# Nanobody variants against Hexamita inflata NADPH oxidoreductase

Target, NADPH oxidoreductase from Hexamita inflata (possibly a single domain): MKTIVVVFHPNPEQSVRNKILLDEIKKNKNVTIHMVSGPVQDVEAEKKLLNSFDRIVFQHPVYWYNVPAVGKAYMDTMLAKDGFAGKHFKVVNTTGGPKAAYGDASLLKNIWHAIGPYCGAKLEEQFIFFADDAPAAAAQLAAQLAK

Starting nanobody, numbered sequentially along the chain: QVQLVETGGGLVQPGGSLRLSCTASGFTFSDHSMNWVRQAPGKGLEWLSGIYLDGGITYYADSVKGRFTISRDNAKNTLYLQMNSLQPDDTAVYFCAKLPPGYISVGGYLELLDYWGQGTQVTVSS

A model of the two together, with the target as the first chain:
């Protein structure tokens, strides 16, 4: 499945856990990485870009149980009701806290359970890379994206 | 060996135009997003523009949007920057740089650029 990973991180080079994920998934030739640090400059070109992929992965740190500001701006610009019919959405998180701090992680997942169907996309299982997960766990994400 | 060689710099008057070229060798040019970065005297590096593989998707810093146009000719392994309405503040060394495969854009993070040219000087002065 041809996959674009849209990375919402204000300082991605300062995130060790984000780098661990990216280093692992970029080994897959079906994966293309798109670093987003500011407003979309050409919405029509960006729509065409996203439409050329089968799976759109939104990868971001958890800030206040949510996306960073740059991610929210991208979502506000690019997401639309029924705009992603036939596409897969997947969400990939990094956290500052250990797994135990998030319970069943429903607070991190619930917004996407609404967003995916509203956009007409099939929502894949969310991958959460907790602060206490071993680096080797990144291979699970790479395996999920190889499909 | 990866090589990027910039040409087309020089002295131009305010309001003038220049076209920079960057000739690439040692890698499959069409598999890599390409970028222009500049360094003004006594200043840090400033990302200016990027272009994806087939040239259909381009990105610009606000400082140059509308004045500069990035393009590429994959058959000639050449990256271009058309610079119009040049002002004294555009005086800088201009670098061509590449992303590794599988990246669309730097997103403002210049450390993702793995190979750089030696740069070409652009001077805007009356």
């Amino acid at each position: 499945m041809k996959t674009i990973v849209v990375v919402f991180h204000p300082n991605p080079e300062q995130s060790v856990r984000n780098k661990i994920l990216l280093d692992e998934i970029k080994k897959n030739k079906n994966v293309t990485i798109h670093m987003v640090s500011g407003p979309v400059q050409d919405v029509e070109a960006e729509k065409k870009l996203l439409n050329s992929f089968d799976r759109i992965v939104f990868q971001h740190p958890v800030y206040w149980y949510n996306v960073p500001a740059v991610g929210k701006a991208y979502m506000d610009t690019m997401l639309a009701k029924d705009g992603f019919a036939g596409k897969h959405f997947k969400v990939v998180n990094t956290t500052g806290g250990p797994k135990a701090a998030y319970g069943d992680a429903s607070l991190l997942k619930n917004i996407w359970h609404a967003i995916g169907p509203y956009c007409g996309a099939k929502l894949e299982e969310q991958f959460i890379f907790f602060a206490d997960d071993a680096p080797a766990a990144a291979a699970q994400l790479a395996a999920q994206l190889a499909k | 060996q990866v090589q990027l060689v910039e040409t087309g710099g020089g002295l131009v008057q305010p309001g003038g135009s220049l076209r920079l070229s960057c000739t690439a060798s040692g890698f499959t040019f069409s598999d890599h997003s390409m970028n222009w970065v500049r360094q003004a005297p006594g200043k840090g590096l400033e990302w200016l523009s990027g272009i994806y593989l087939d040239g259909g998707i381009t990105y610009y810093a606000d400082s140059v949007k509308g004045r500069f146009t990035i393009s590429r000719d994959n058959a000639k392994n050449t990256l271009y920057l058309q610079m119009n309405s040049l002002q004294p503040d555009d005086t800088a060394v201009y670098f061509c740089a590449k992303l590794p495969p599988g990246y669309i854009s730097v997103g403002g993070y210049l450390e993702l650029l793995d190979y750089w040219g030696q740069g070409t000087q652009v001077t805007v002065s009356s």

All structures and outcomes here were computed rather than measured, with each swap judged by how its predicted interface scored.

1. Swapping binder Val106 to Asp and Leu112 to Asp was computed to be unfavorable relative to the start. Both CDR3 residues had only grazed target Met35, and the mutant could not be placed confidently. Two carboxylates near a nonpolar methionine may have been costly, but their effects were not separated.

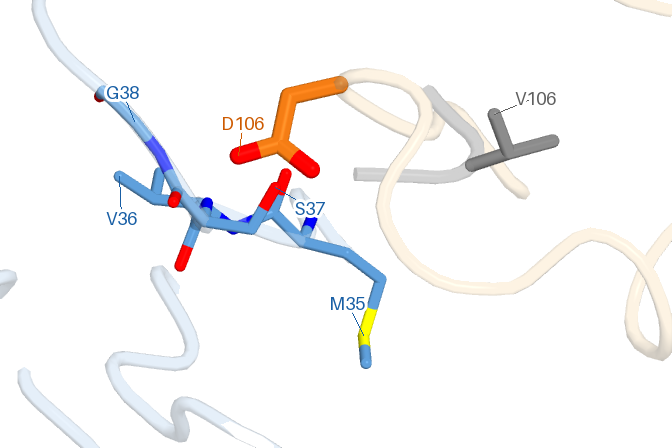
Val106 to Asp, overlaid on the earlier pose near target Met35, Val36, Ser37 and Gly38, with the old side chain gray, the new one orange and target residues blue. These views use one predicted model apiece and draw its polar contacts as dashes; only those that persist from model to model count as bonds in the text.

2. Binder Ser105 to Glu ranked worse. This CDR3 serine had hydrogen bonded to target His34 and the backbone of Met35, whereas glutamate gave no reliable pose. A long, charged side chain probably fitted poorly so close to the target's main chain.

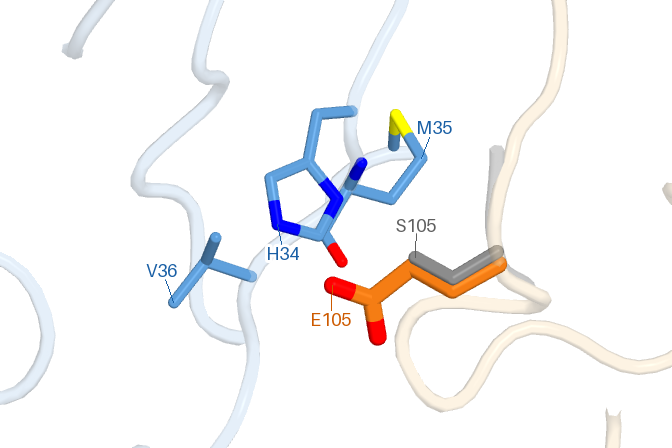
Ser105 to Glu, overlaid on the earlier pose beside target His34, Met35 and Val36.

3. The mutant combining Ile57 to Lys in CDR2 with Gly102 to Ile in CDR3 scored below the running best. Ile57 had rested against target Leu49, and Gly102 had shared a backbone hydrogen bond with target Ile33. The new pose was uncertain. Charge at a hydrophobic contact, a branched side chain beside the paired backbones, or both could have been responsible.

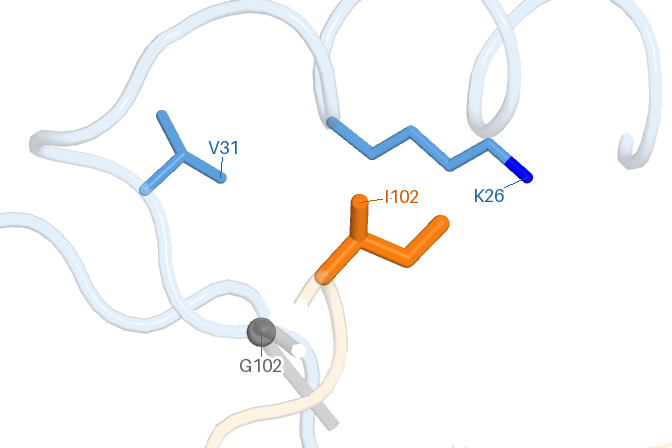
Gly102 to Ile, overlaid on the earlier pose near target Lys26 and Val31.

4. Binder Tyr109 to Phe, in CDR3, was predicted to be harmful. The tyrosine had hydrogen bonded to the backbone of target His9 and Pro10 while lying against Asn11, Pro12, Glu13 and Ser37. Phenylalanine lacks the hydroxyl for those bonds, but with no dependable pose for the mutant, their loss could not be established as the cause.

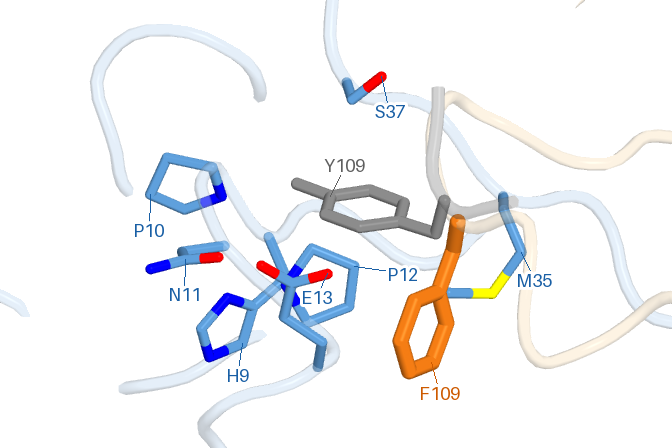
Tyr109 to Phe, with target His9 through Glu13, Met35 and Ser37.

5. Binder Gly55 to Asn ranked about level with the running best and was not kept. Neither residue made a lasting target contact from this CDR2 position. The hydrogen bond from binder Ser105 to target His34 disappeared, suggesting that this particular bond was dispensable.

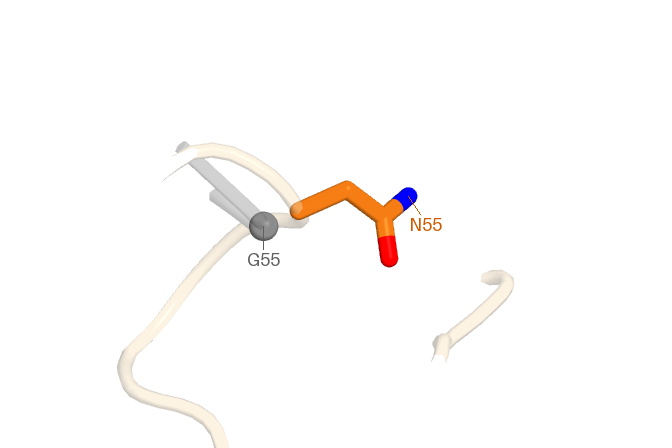
Gly55 to Asn, with no target residue close enough to draw.

6. Together, binder Tyr59 to Arg and Ser105 to Gly were inferior by the score. The swaps removed a CDR2 ring that had leaned on target His34 and the hydroxyl that had bonded to His34 and the Met35 backbone. No trustworthy pose emerged, and either loss, or glycine's added flexibility, might have mattered.

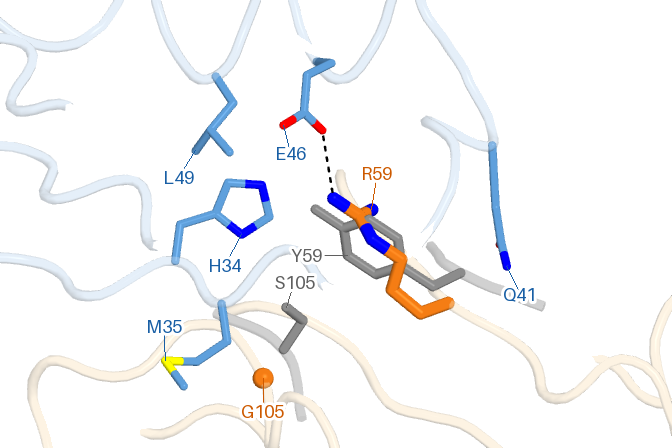
Tyr59 to Arg and Ser105 to Gly, with target His34, Met35, Gln41, Glu46 and Leu49.

7. Binder Leu112 to Tyr was predicted to be harmless but no improvement, so leucine stayed. Where leucine had brushed target Met35, tyrosine lay against both Pro12 and Met35, and the pose shifted. Binder Tyr52 gained packing and a hydrogen bond with target Thr32, and the binder's Gly56 backbone bonded to target Lys48. Meanwhile, binder Tyr59 packing and the Ser105 bond at target His34 were lost, as was the bond from binder Tyr60 to target Gln41. Gains and losses apparently cancelled.

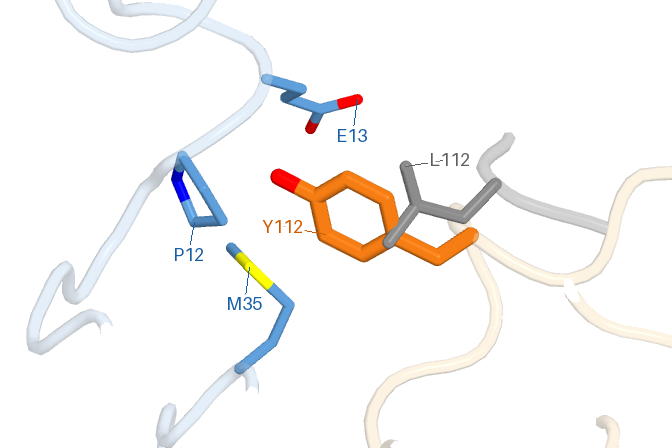
Leu112 to Tyr, with target Pro12, Glu13 and Met35.

8. Pairing binder Tyr103 to Leu with Tyr109 to Phe ranked worse. Tyr103, in CDR3, had covered target Ile33, and Tyr109 had bonded to the target's His9 and Pro10 backbone. The mutant had no confident placement. Since Phe109 was already unfavorable alone, the leucine's effect remained unknown.

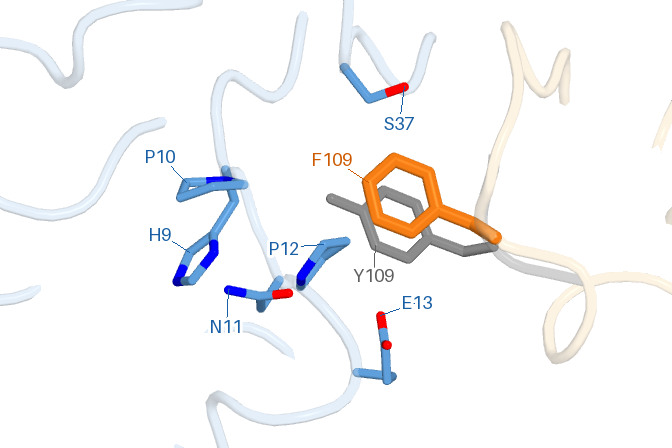
Tyr109 to Phe, overlaid on the earlier pose by target His9 through Glu13 and Ser37.

9. The CDR3 swaps Leu99 to Thr and Tyr103 to Pro were jointly computed to be unfavorable. Leu99 had no consistent target contact, while Tyr103 had sat against target Ile33. Proline removes the aromatic ring and restricts the backbone, which may have disturbed the neighboring main-chain pairing. However, the pose was unreliable and neither swap was tested alone.

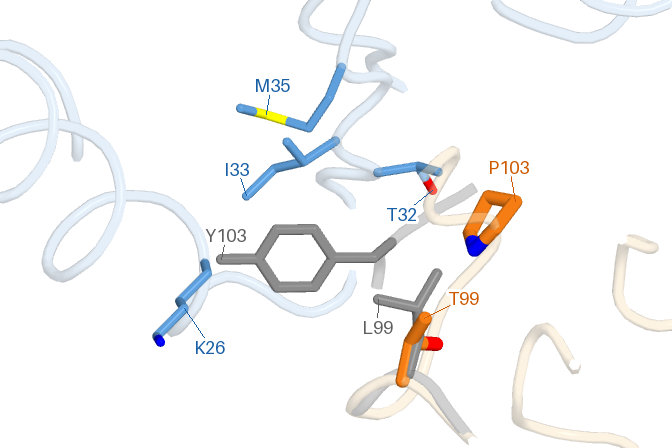
Tyr103 to Pro and Leu99 to Thr, overlaid on the earlier pose near target Lys26, Thr32, Ile33 and Met35.

10. Binder Val106 to Ser scored above the start and became the running best. Serine, like valine, only skimmed target Met35, so the contacts did not explain the gain. A small polar residue may simply have suited this part of CDR3.

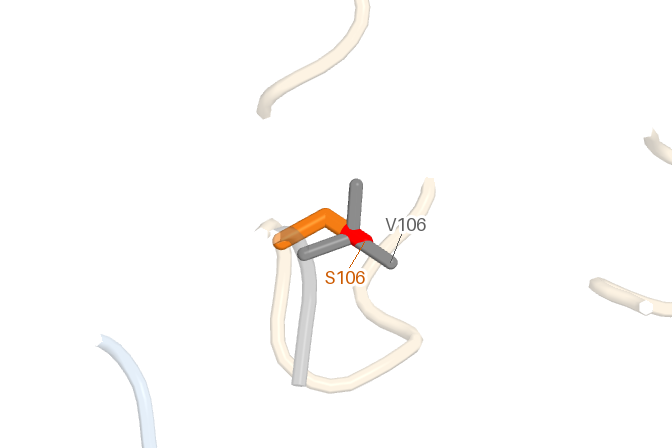
Val106 to Ser, with no target residue near enough to draw.

11. Binder Ser105 to Asp ranked far worse than the new running best. Serine's hydrogen bonds to target His34 and the Met35 backbone gave way to an uncertain pose. As with glutamate, a carboxylate was probably a poor substitute for a small neutral hydroxyl that can donate a hydrogen bond.

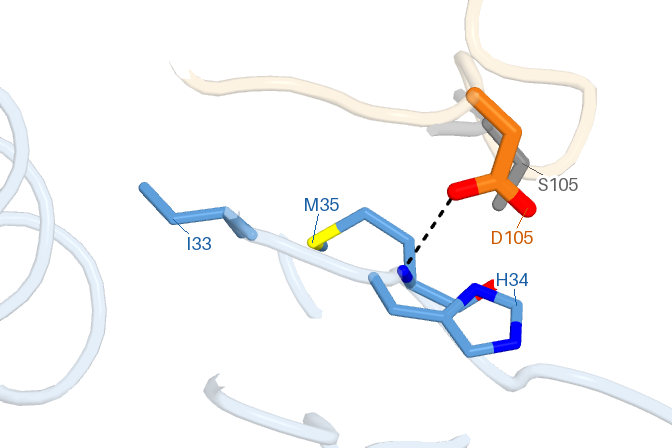
Ser105 to Asp, with target Ile33, His34 and Met35.

12. Binder Tyr109 to Ile was computed to be roughly neutral and was not carried forward. Isoleucine gave up the bonds to the target's His9 and Pro10 backbone and nestled against Pro12 and Met35. Those bonds therefore seemed inessential, at least alongside binder Ser106. Nonpolar packing may have compensated, though why phenylalanine had fared worse remained unclear.

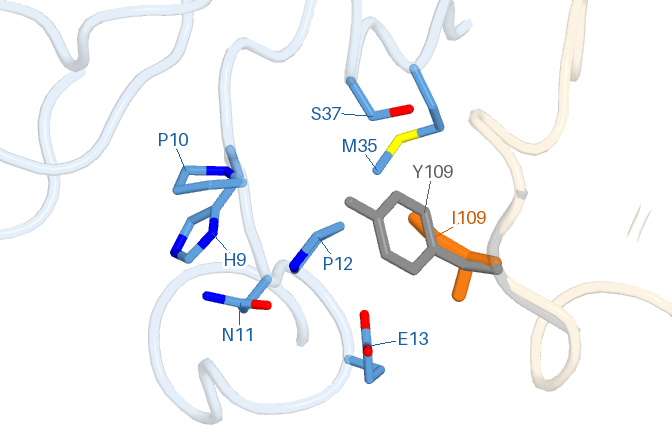
Tyr109 to Ile, with target His9 through Glu13, Met35 and Ser37.

13. The mutant with Leu53 to Trp and Gly102 to Asn was far superior by the score and became the running best. In CDR2, Trp53 reached target Thr32, where leucine had made no stable contact. Asn102 kept the backbone bond to target Ile33, lay against Lys26 and added hydrogen bonds to the backbone of Lys26, Asn28 and Val31. A short amide is well suited to such exposed main-chain groups. Elsewhere, binder Tyr52 bonded to target His34 and met Leu49, and binder Ile57 reached target Ala45. Binder Tyr59 and Ile104 lost their packing against target His34 and Leu49, respectively. Neither swap could be credited alone.

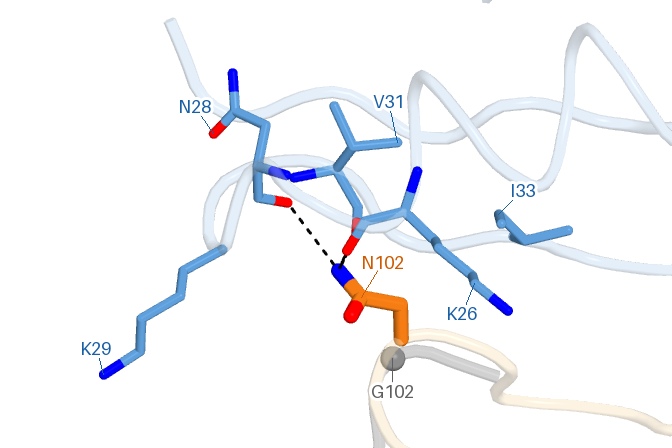
Gly102 to Asn, with target Lys26, Asn28, Lys29, Val31 and Ile33.

14. Binder Tyr103 to Val scored far below the running best. Tyrosine had spanned target Ile33 and Met35, but valine reached only Ile33. Although binder Ile104 regained target Leu49, binder Trp53 left target Thr32, and binder Tyr109 lost its bond to target His9 and its contact with Ser37. The large ring probably helped seat the wider interface.

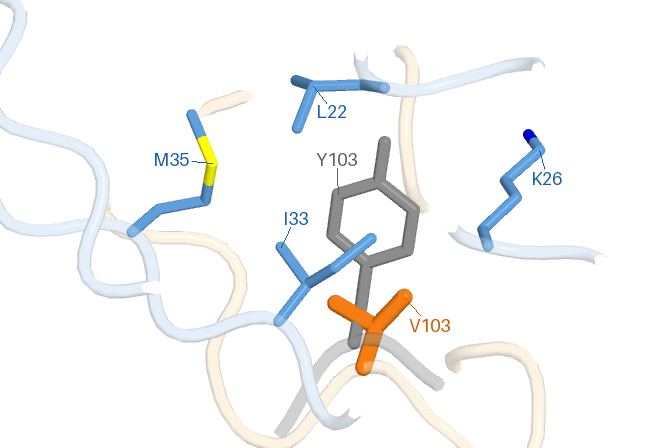
Tyr103 to Val, with target Leu22, Lys26, Ile33 and Met35.

15. Binder Tyr52 to Phe, in CDR2, was predicted to be very helpful and was carried forward. Tyrosine had hydrogen bonded to target His34 and touched Leu49, whereas phenylalanine packed against both. This patch apparently preferred a plain ring, perhaps because the hydrogen bond did not repay the cost of taking a hydroxyl out of water.

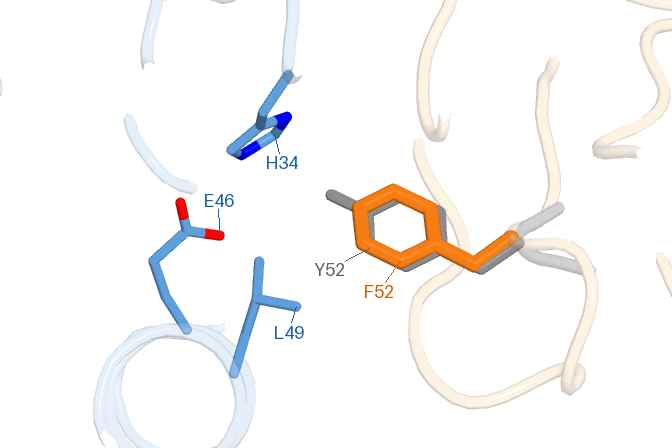
Tyr52 to Phe, with target His34, Glu46 and Leu49.

16. Binder Gly56 to Ile left the ranking essentially unchanged, and glycine stayed. This CDR2 glycine had made only glancing contact with target Ala45, and isoleucine found no steady partner, so the extra bulk seemed to add nothing.

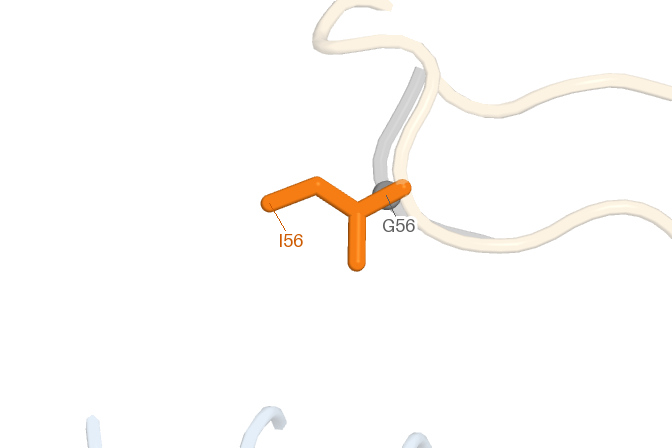
Gly56 to Ile, with no target residue within drawing distance.

17. Binder Gly107 to Met was computed to be strongly unfavorable. The CDR3 backbone kept its hydrogen bond to target Ser37 and the new side chain met target Met35, but binder Phe52 came away from target His34. That loss, or strain in a loop shape suited to glycine, may have outweighed the added contact.

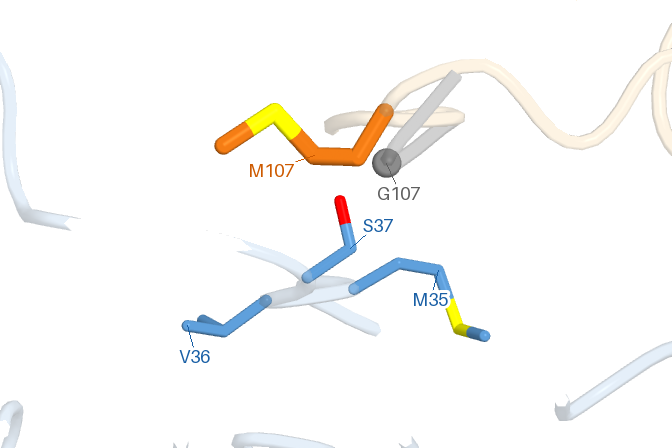
Gly107 to Met, with target Met35, Val36 and Ser37.

18. Binder Trp53 to Tyr ranked worse, so tryptophan was retained. The indole had rested on target Thr32, while tyrosine held no persistent contact. The larger ring system was probably better able to bridge the gap.

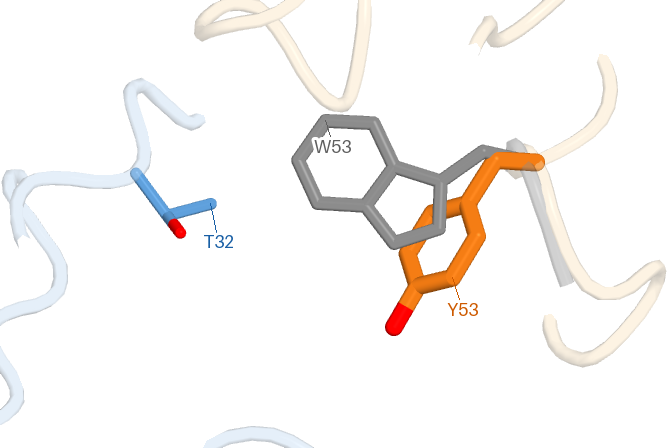
Trp53 to Tyr, with target Thr32.

The best design overall came from mutant 15 and carried Tyr52 to Phe, Leu53 to Trp, Gly102 to Asn and Val106 to Ser. It ranked far better than the start, and its interface was predicted with confidence.

Final nanobody: QVQLVETGGGLVQPGGSLRLSCTASGFTFSDHSMNWVRQAPGKGLEWLSGIFWDGGITYYADSVKGRFTISRDNAKNTLYLQMNSLQPDDTAVYFCAKLPPNYISSGGYLELLDYWGQGTQVTVSS

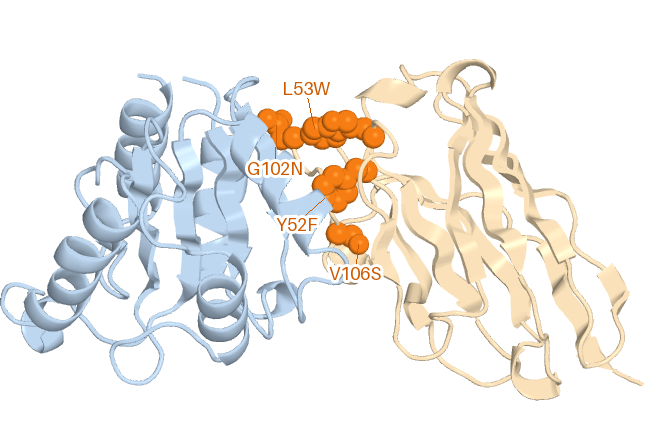
The whole final complex, with the target pale blue, the binder pale orange and side chains that differ from the start as orange spheres.

The predictions favored a binder whose CDR3 ran along the target strand from Val31 to Met35, with the backbones of binder residues 102 and 104 hydrogen bonded to target Ile33. Along that stretch they favored a large aromatic at 103 to cover target Ile33 and Met35, a small neutral hydroxyl at 105, serine over valine at 106, and glycine at 107. Binder Asn102, whose amide engaged the target backbone, was favored in combination with Trp53.

In CDR2, the preference was for nonpolar surface: Phe52 against target His34 and Leu49, Trp53 against target Thr32, and the retained Ile57 against target Ala45 and Leu49. The binder's backbone also bonded to target Gln41 from Tyr60 and to target Glu13 from Leu110 and Glu111, none of which was varied. Binder position 109, beside target Pro12, accepted tyrosine or isoleucine, and the single swaps at 55, 56 and 112 made little difference.

The predictions argued against acidic side chains at binder position 105, valine at 103, methionine at 107, phenylalanine at 109, and tyrosine in place of Phe52 or Trp53. Every mutant that introduced a charge ranked worse, although several carried more than one swap.